The starting design is an antibody Fv set against a largely helical surface of a LysR family transcriptional regulator from Escherichia coli. Everything said here about binding, structures and outcomes alike, comes from computational prediction rather than measurement.

Target: MMKIEPSILPSLAWFALIVRAGSFSIAASEMGITRAALSQNLKSLEERLNTKLIYRTTRNMSLTEEGQRLYEVLVSALGQIDDAL

Starting design: VH: EVQLQESGPSLVKPSQTLSLTCSVTGDSVTRGFWSWIRKFPGNKLEYMGYIFNPENIFYHPSLKSRISITRDTSKNQYYLQLNSVTTEDTATYYCASNLMSVWGAGTTVTVSS VL: DIVLTQSPATLSVTPGDSVSLSCRASQSIGSFLHWYQQKSHESPRLLIKYASTLESGIPSRFSGSGSGTDFTLSINSVETEDFGMYFCQQSSSRSKTFGGGTKLEIK

Predicted starting complex, target first:
């Protein structure tokens, strides 16, 4: 049985894109939204998961251990989806 | 397709610094995590660390005082420096992509007088 | 560090045999366990990720199972190209570690 509500899936995908881009500013630009909107979506995701995924700094971002594990799983899962298409 | 290639000296004297380069093609070194791994004689593998960006670098605790991992985004390369080497640092050194799904060919480094 | 213990150290088999390789973790690592193959003069190749997920392009005779502390890589009907070293690797921690390896060799 899937424990993840479907409504969280877009936020997981956005999290993966933030990490791959390496910066909130770059990710926001690539996604066509404001940096503030992206940051709010991440905060909402962290609240829903009750876990911290990204340490926010003024210059760079850094992943928590939980964030790195989640990112690695997401990259693998998205790769499997790409392979199926 | 992502490809990685290690380069550097094959022989280093004890107490010197080992310096290796990983050249990345098919992806940007600014995207994701980029790792160094080594394999000792006797088939023992050791994860050495990764770089995500200049403020998010991980070093294996056993190497933390001697290791440095950096990158040059204009050349699409990342680097390993291992200070104060001994004969126990003789190994084949690999660079690898995120999830260690793609590996370079490896470069054998011997530490000897 | 999380210690991964692989057994046996060496496994001698004839092509066509089916085999199982063991990896045991010193603490629970969930399903964050991966298997690599390394043949002579080659780089490691990822076979199985997250305990049981077959990497794209890997033959279906390879499979993985387990969770927590005990993990198994199975090869159904070993082929001559399968001989070489097999390593497990955990990613439950940033301090990623490898097992000591199992050498699969021709009998």
């Amino acid at each position: 049985m899937m424990k993840i509500e479907p409504s969280i899936l877009p936020s997981l995908a956005w999290f993966a894109l933030i990490v791959r881009a390496g910066s909130f500013s770059i990710a926001a630009s690539e996604m066509g939204i404001t940096r503030a909107a992206l940051s709010q979506n991440l905060k909402s995701l962290e609240e829903r998961l009750n876990t911290k995924l990204i340490y926010r700094t003024t210059r760079n971002m850094s992943l928590t251990e939980e964030g790195q594990r989640l990112y690695e799983v997401l990259v693998s899962a998205l790769g499997q989806i790409d392979d199926a298409l | 397709e992502v490809q990685l290639q290690e380069s550097g000296p094959s022989l280093v004297k004890p107490s010197q610094t080992l310096s290796l380069t990983c050249s990345v093609t098919g992806d940007s070194v600014t995207r994701g995590f980029w790792s160094w791994i080594r394999k000792f004689p006797g088939n023992k593998l050791e994860y050495m660390g990764y770089i995500f960006n200049p403020e998010n670098i991980f070093y294996h605790p056993s190497l933390k005082s001697r290791i440095s991992i950096t990158r040059d985004t204009s050349k699409n390369q990342y680097y390993l420096q291992l200070n104060s080497v001994t004969t126990e640092d003789t190994a084949t050194y690999y660079c690898a992509s995120n999830l260690m799904s793609v590996w370079g060919a490896g470069t054998t480094v011997t530490v000897s007088s | 560090d999380i210690v991964l213990t692989q057994s046996p150290a060496t496994l001698s088999v004839t092509p066509g045999d089916s085999v199982s390789l063991s990896c045991r973790a010193s603490q629970s690592i969930g399903s964050f366990l991966h298997w690599y193959q390394q043949k002579s003069h080659e780089s490691p190749r990822l076979l199985i990720k997250y305990a049981s997920t077959l990497e794209s392009g890997i033959p279906s005779r390879f499979s993985g199972s387990g969770s927590g502390t005990d993990f198994t890589l199975s090869i159904n009907s070993v082929e001559t190209e399968d001989f070489g070293m097999y390593f497990c690797q955990q990613s439950s921690s940033r301090s990623k570690t490898f097992g000591g390896g199992t050498k699969l060799e021709i009998k």

Binder residues are marked HC (heavy chain) or LC (light chain) and numbered sequentially along each chain; unmarked residues are the target's. HC CDR-H1 sits by R20 and E30, and CDR-H2 lies along the stretch from N60 to L63. The LC covers the helix running from E65 to S76. The best design so far is the reference, initially this one.

## Variant 1

HC N53S comes with LC S91D. HC N53 hydrogen-bonds to the M61 backbone, while LC S91 only grazes R69 and E72. The pair underperforms badly in silico, with no reliable pose. Serine may be too short for the backbone bond, and aspartate may repel E72, but the effects cannot be separated.

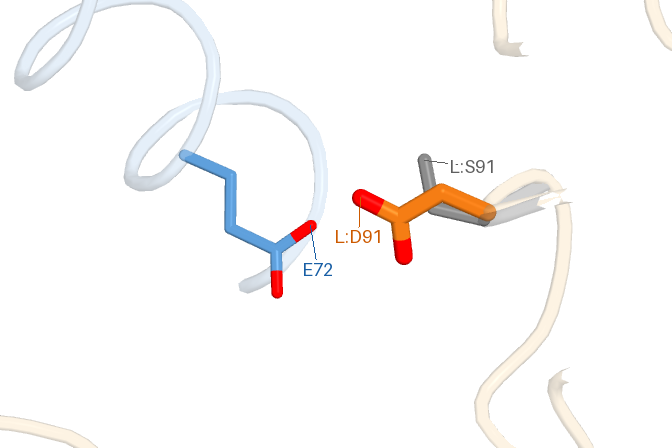
LC S91D near target E72, overlaid on the reference pose, with the old side chain gray, the new one orange and target residues blue. Here and below, any dashes link polar atoms that lie close in one sampled model; some don't hold up in repeat predictions, and the text doesn't count them.

## Variant 2

HC N98E changes a CDR-H3 residue that brushes Y71 and V75. It outperforms the reference in silico and replaces it. The glutamate forms a salt bridge with R20, hydrogen-bonds to Y71 and rests against Y71 and V75, while HC L99 gains contact with S76. Extra reach and a negative charge probably let it engage the arginine.

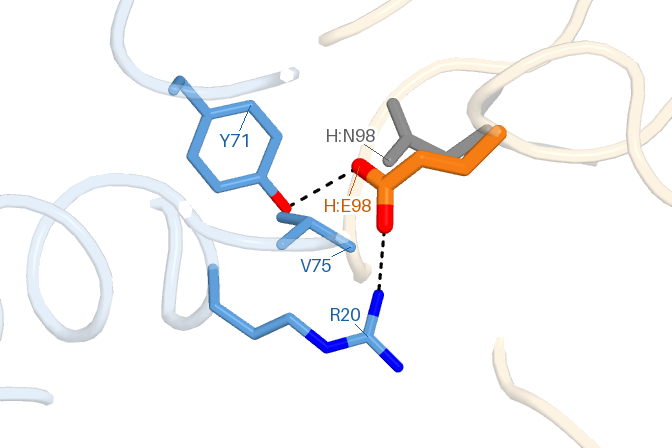
HC N98E with target R20, Y71 and V75.

## Variant 3

LC S56L alters a CDR-L2 serine at the fringe of D83. In silico it is about level with the reference, which stays. Leucine does lie against D83, but a hydrocarbon beside a carboxylate presumably offers little.

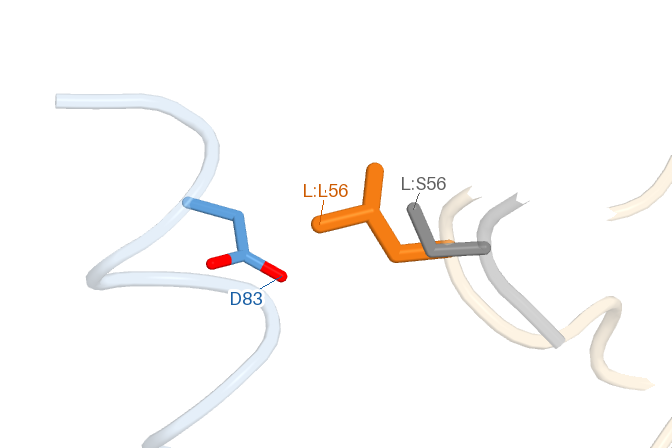
LC S56L beside target D83.

## Variant 4

HC F52R/N53L changes neighbors in CDR-H2: the ring lying on V19, G22 and M61, and the amide bonded to the M61 backbone. This variant underperforms by a wide margin in silico. No dependable pose emerges, plausibly because a charge enters a nonpolar patch just as the hydrogen bond is removed.

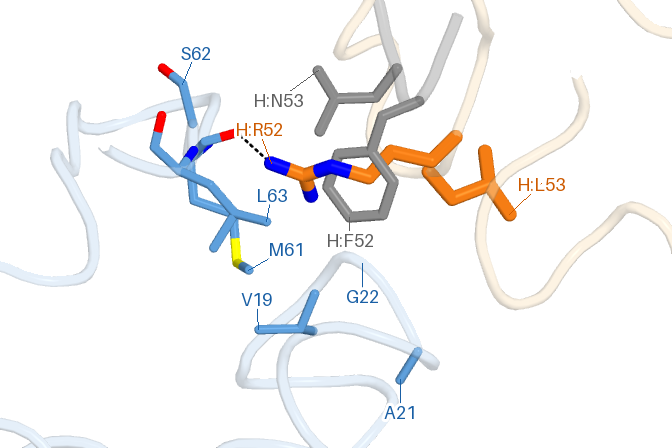
HC F52R/N53L with target V19, G22, M61 and nearby residues.

## Variant 5

HC R31G/Y50I is combined with LC K96D. HC R31 leans on R20, HC Y50 touches and hydrogen-bonds to Q68, and LC K96 pairs with E72. The combination heavily underperforms in silico, and its placement is uncertain. Turning a salt bridge into likely repulsion is one suspect, though the HC substitutions also remove contacting groups.

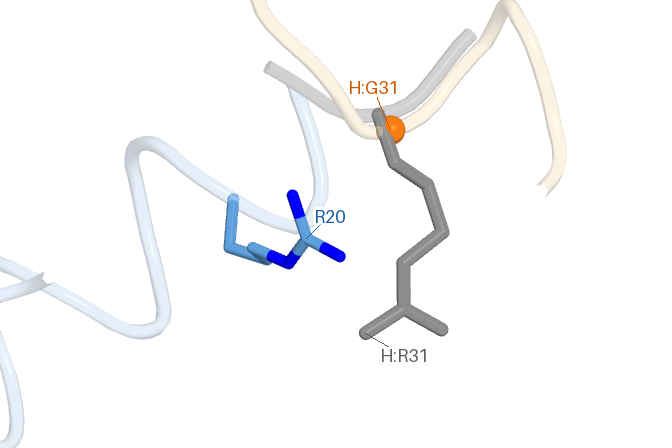
HC R31G near target R20, overlaid on the reference pose.

## Variant 6

Next is HC F52Y/E98G with LC T53E. HC F52 covers V19, G22 and M61, HC E98 engages R20, Y71 and V75, and LC T53 skims Q80. In silico the variant greatly underperforms, yielding no trustworthy pose. Glycine cannot keep the R20 salt bridge, which probably hurts, but the other substitutions may contribute.

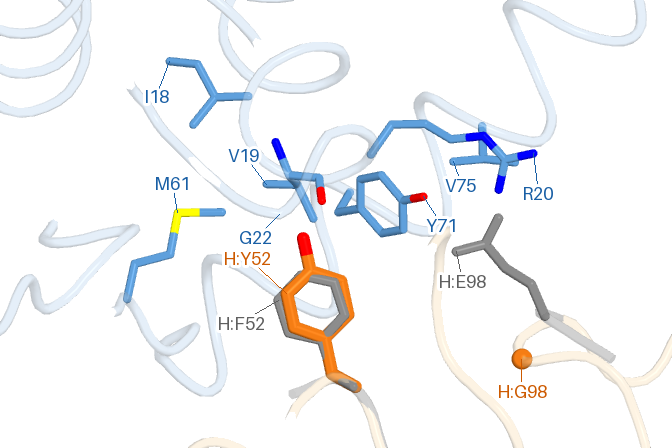
HC F52Y/E98G overlaid on the reference pose, with target V19, R20, M61, Y71 and their neighbors.

## Variant 7

HC E98V replaces only the glutamate that bonds to R20 and Y71 and touches V75. It underperforms in silico. Valine finds no stable contact, and LC R94 loses a hydrogen bond to the T64 backbone, although LC Y50 picks up S76. Like the original asparagine, valine seems to lack the length and charge this site favors.

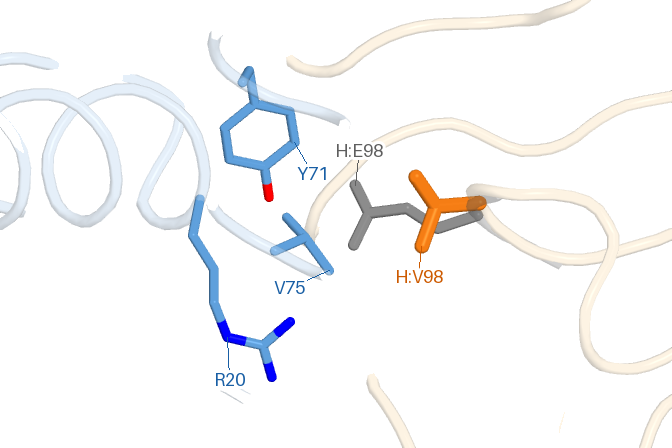
HC E98V with target R20, Y71 and V75.

## Variant 8

LC F32W enlarges the CDR-L1 ring resting on R69 and V73. The result underperforms the reference in silico. Tryptophan touches the same residues, so the contacts do not explain the drop.

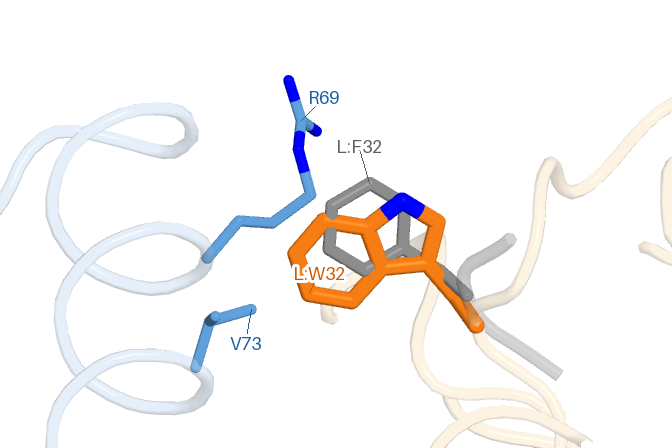
LC F32W against target R69 and V73.

## Variant 9

HC G32A/L99Y joins LC F32W. HC G32 sits just within reach of R20 and Y71, HC L99 contacts E72, V75 and S76, and LC F32 lies on R69 and V73. Together they underperform severely in silico, with no settled pose. Every substitution adds bulk, so crowding is plausible, and the tryptophan is already unfavorable alone.

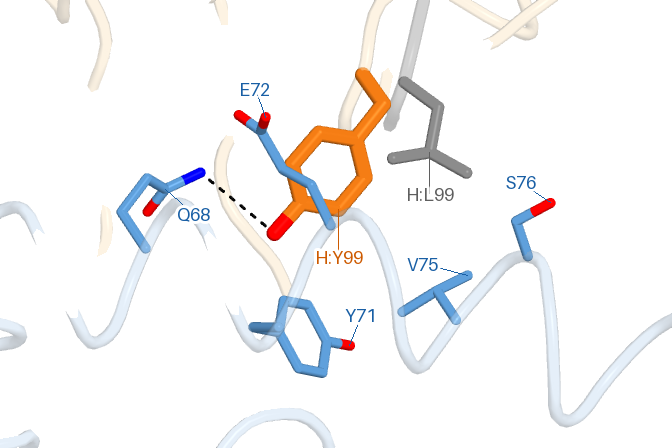
HC L99Y among target Q68, Y71, E72, V75 and S76.

## Variant 10

HC N56Y is paired with LC S92Y. HC N56 rests on S62, and LC S92 bonds to R69 through its own backbone. The pair outperforms in silico and becomes the reference. HC Y56 spans S62 and L63, hydrogen-bonding to the L63 backbone and to Q68. LC Y92 keeps the backbone bond and adds packing against R69. Elsewhere, HC N53 gains contact with N60 and LC Y50 with S76. Either ring could help by covering more surface.

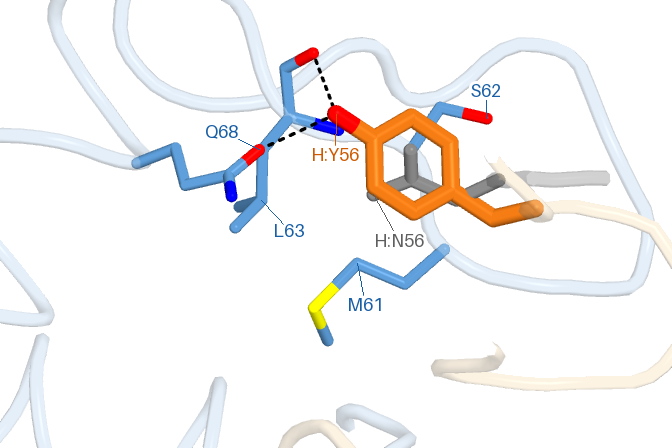
HC N56Y with target M61, S62, L63 and Q68.

## Variant 11

LC F32H/Y50R replaces the ring on R69 and V73 and the tyrosine that lies on V73 and S76 and bonds to the E72 and V73 backbone. In silico, this underperforms. Histidine retains only R69. Arginine still touches V73 but bonds to S76 and Q80 instead. Those new bonds apparently fail to offset the lost backbone bonding and aromatic cover.

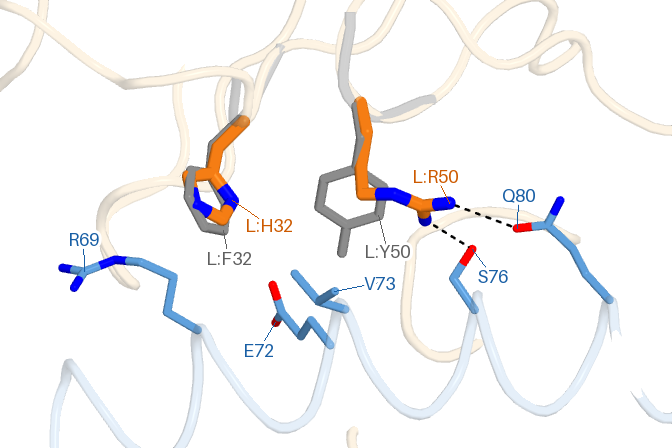
LC F32H/Y50R with target R69, E72, V73, S76 and Q80.

## Variant 12

HC F52L shrinks the side chain lying on V19 and M61. The variant underperforms in silico. Leucine keeps only V19, HC N53 loses N60 and the M61 backbone, and HC E55 loses its bond to N60. LC R94 gains Q68, but HC R31 comes close to the like-charged R20. The phenyl ring probably helps seat the whole CDR-H2 loop.

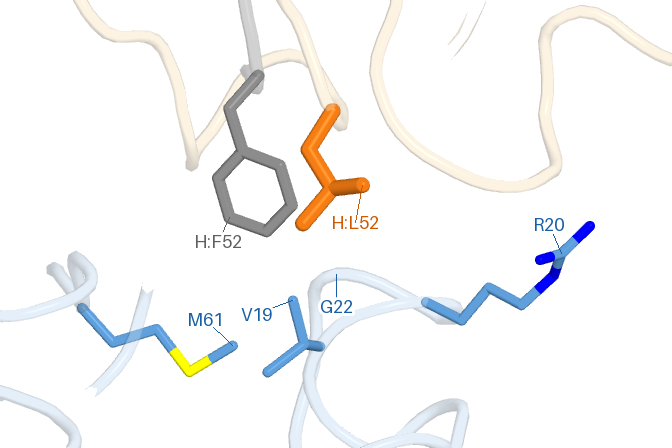
HC F52L with target V19, R20, G22 and M61.

## Variant 13

HC R31A accompanies LC Y50P/Y92K. HC R31 touches R20 and pairs with E30, LC Y50 holds the helix between E72 and S76, and LC Y92 lies along R69. A large deficit follows: the variant underperforms in silico. Alanine keeps R20 but loses E30, proline has no lasting contact, and lysine retains just the backbone bond to R69. The bond from LC K49 to S76 and a salt bridge from LC R94 to E65 also go. The damage is probably cumulative.

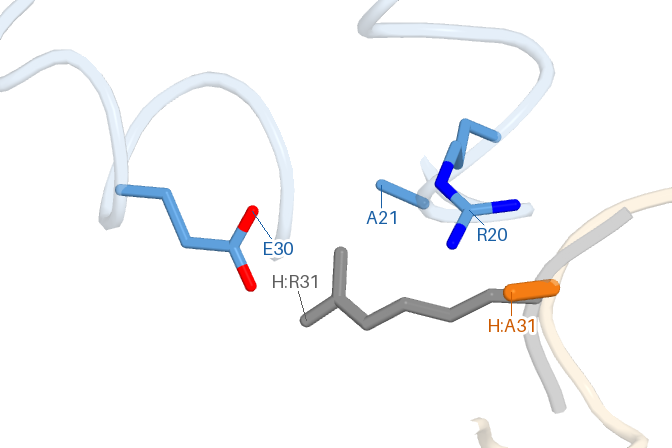
HC R31A with target R20, A21 and E30.

## Variant 14

HC Y50R and LC K49S replace residues that touch and hydrogen-bond to Q68 and S76, respectively. They underperform the reference in silico. Arginine keeps a bond to Q68 without the packing, and serine loses touch with the target. HC Y56 gives up its L63 packing and Q68 bond, and LC Y50 loses S76. The original side chains may therefore also position their neighbors.

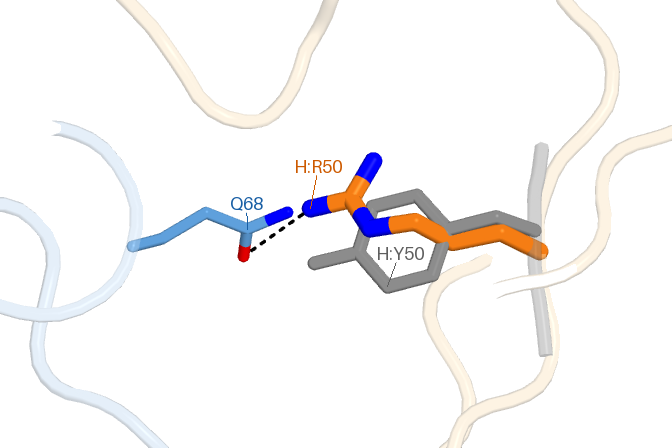
HC Y50R beside target Q68.

## Variant 15

HC Y56D arrives with LC G30K/T53R. HC Y56 contacts S62, L63 and Q68, LC G30 has no regular partner, and LC T53 scarcely reaches Q80. This set outperforms in silico and is carried forward. Aspartate touches and bonds to S62, keeping the L63 backbone bond. Arginine hydrogen-bonds to S76 and Q80, while lysine makes no consistent contact. LC S93 gains a bond to E65, though LC R94 loses its salt bridge there and HC L99 loses V75. The added hydrogen bonds plausibly account for the gain, but no substitution is isolated.

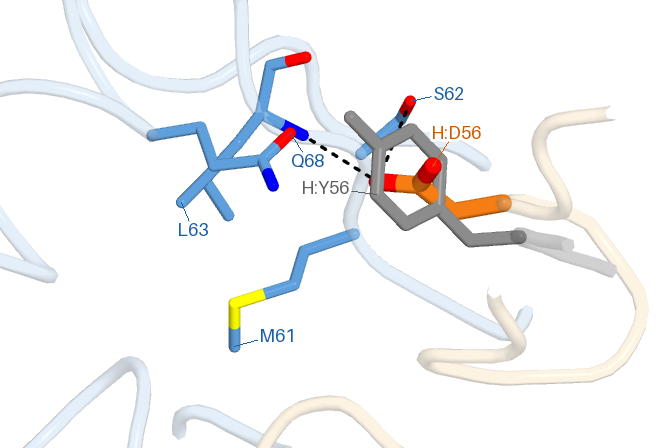
HC Y56D with target M61, S62, L63 and Q68.

## Variant 16

HC F52W is combined with LC Y50D/S91D. HC F52 sits on V19, M61 and L63, LC Y50 packs against V73 and bonds to the helix backbone, and LC S91 grazes R69 and E72. In silico the set underperforms sharply. Tryptophan covers more surface and bonds to the V19 backbone, yet neighboring loop contacts with T57, N60 and S62 vanish. LC D50 merely brushes S76, and LC D91 sits near the like-charged E72. Repulsion and the lost tyrosine are likely costs; the tryptophan's own effect is unknown.

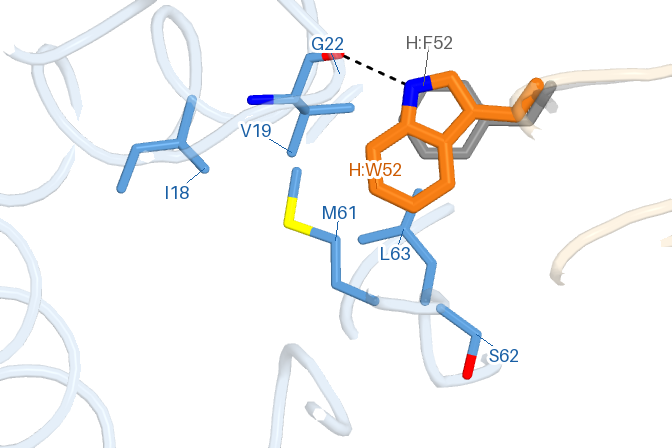
HC F52W with target I18, V19, G22, M61, S62 and L63.

## Variant 17

HC N53L replaces the asparagine that rests on N60 and bonds to the M61 backbone. On its own, it underperforms drastically in silico. Leucine only skims G22, and hydrogen bonds disappear between HC R31 and R20, HC E55 and T57, and HC D56 and S62, although HC L99 regains V75. The amide likely anchors the loop, which also fits the poor results of variants 1 and 4.

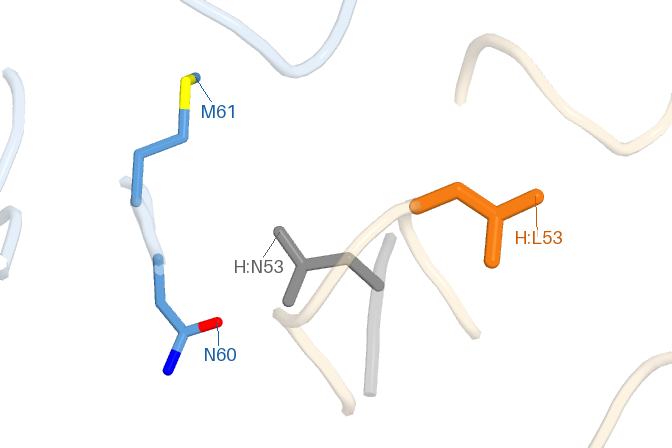
HC N53L with target N60 and M61.

## The resulting design

Variant 15 is the best overall. It carries HC N56D/N98E and LC G30K/T53R/S92Y, far outperforms the start in silico, and has a confidently predicted interface.

Final design: VH: EVQLQESGPSLVKPSQTLSLTCSVTGDSVTRGFWSWIRKFPGNKLEYMGYIFNPEDIFYHPSLKSRISITRDTSKNQYYLQLNSVTTEDTATYYCASELMSVWGAGTTVTVSS VL: DIVLTQSPATLSVTPGDSVSLSCRASQSIKSFLHWYQQKSHESPRLLIKYASRLESGIPSRFSGSGSGTDFTLSINSVETEDFGMYFCQQSYSRSKTFGGGTKLEIK

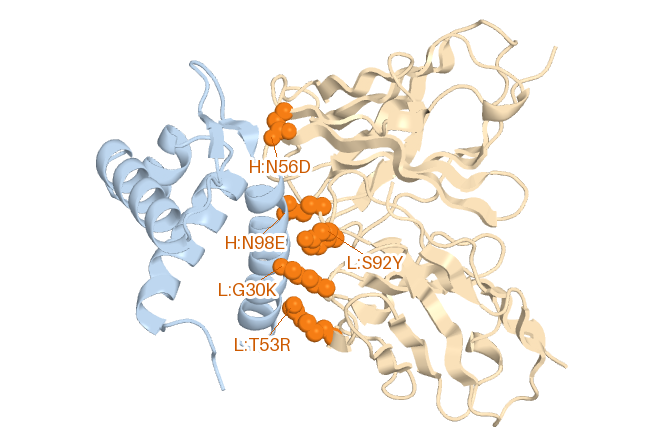
The final complex, with the target pale blue, the binder pale orange and side chains that differ from the start as orange spheres.

## What this target wants

The predictions favor phenylalanine at HC 52 on the nonpolar V19/M61/L63 patch, asparagine at HC 53 for the M61 backbone, and glutamate at HC 98 for R20 and Y71. At LC 32, phenylalanine is preferred to tryptophan.

With less certainty, because these positions change only in combination, they favor tyrosines at HC 50, LC 50 and LC 92, a hydrogen-bonding residue at HC 56 and arginine at LC 53. They also support keeping HC R31, LC K49 and LC K96 facing E30, S76 and E72, respectively.

The models argue against aliphatic replacements at HC 52, 53 and 98 and, more tentatively, against acids near E72 or added bulk at HC 32 and 99. Extra hydrophobic contact with D83 brings no predicted benefit.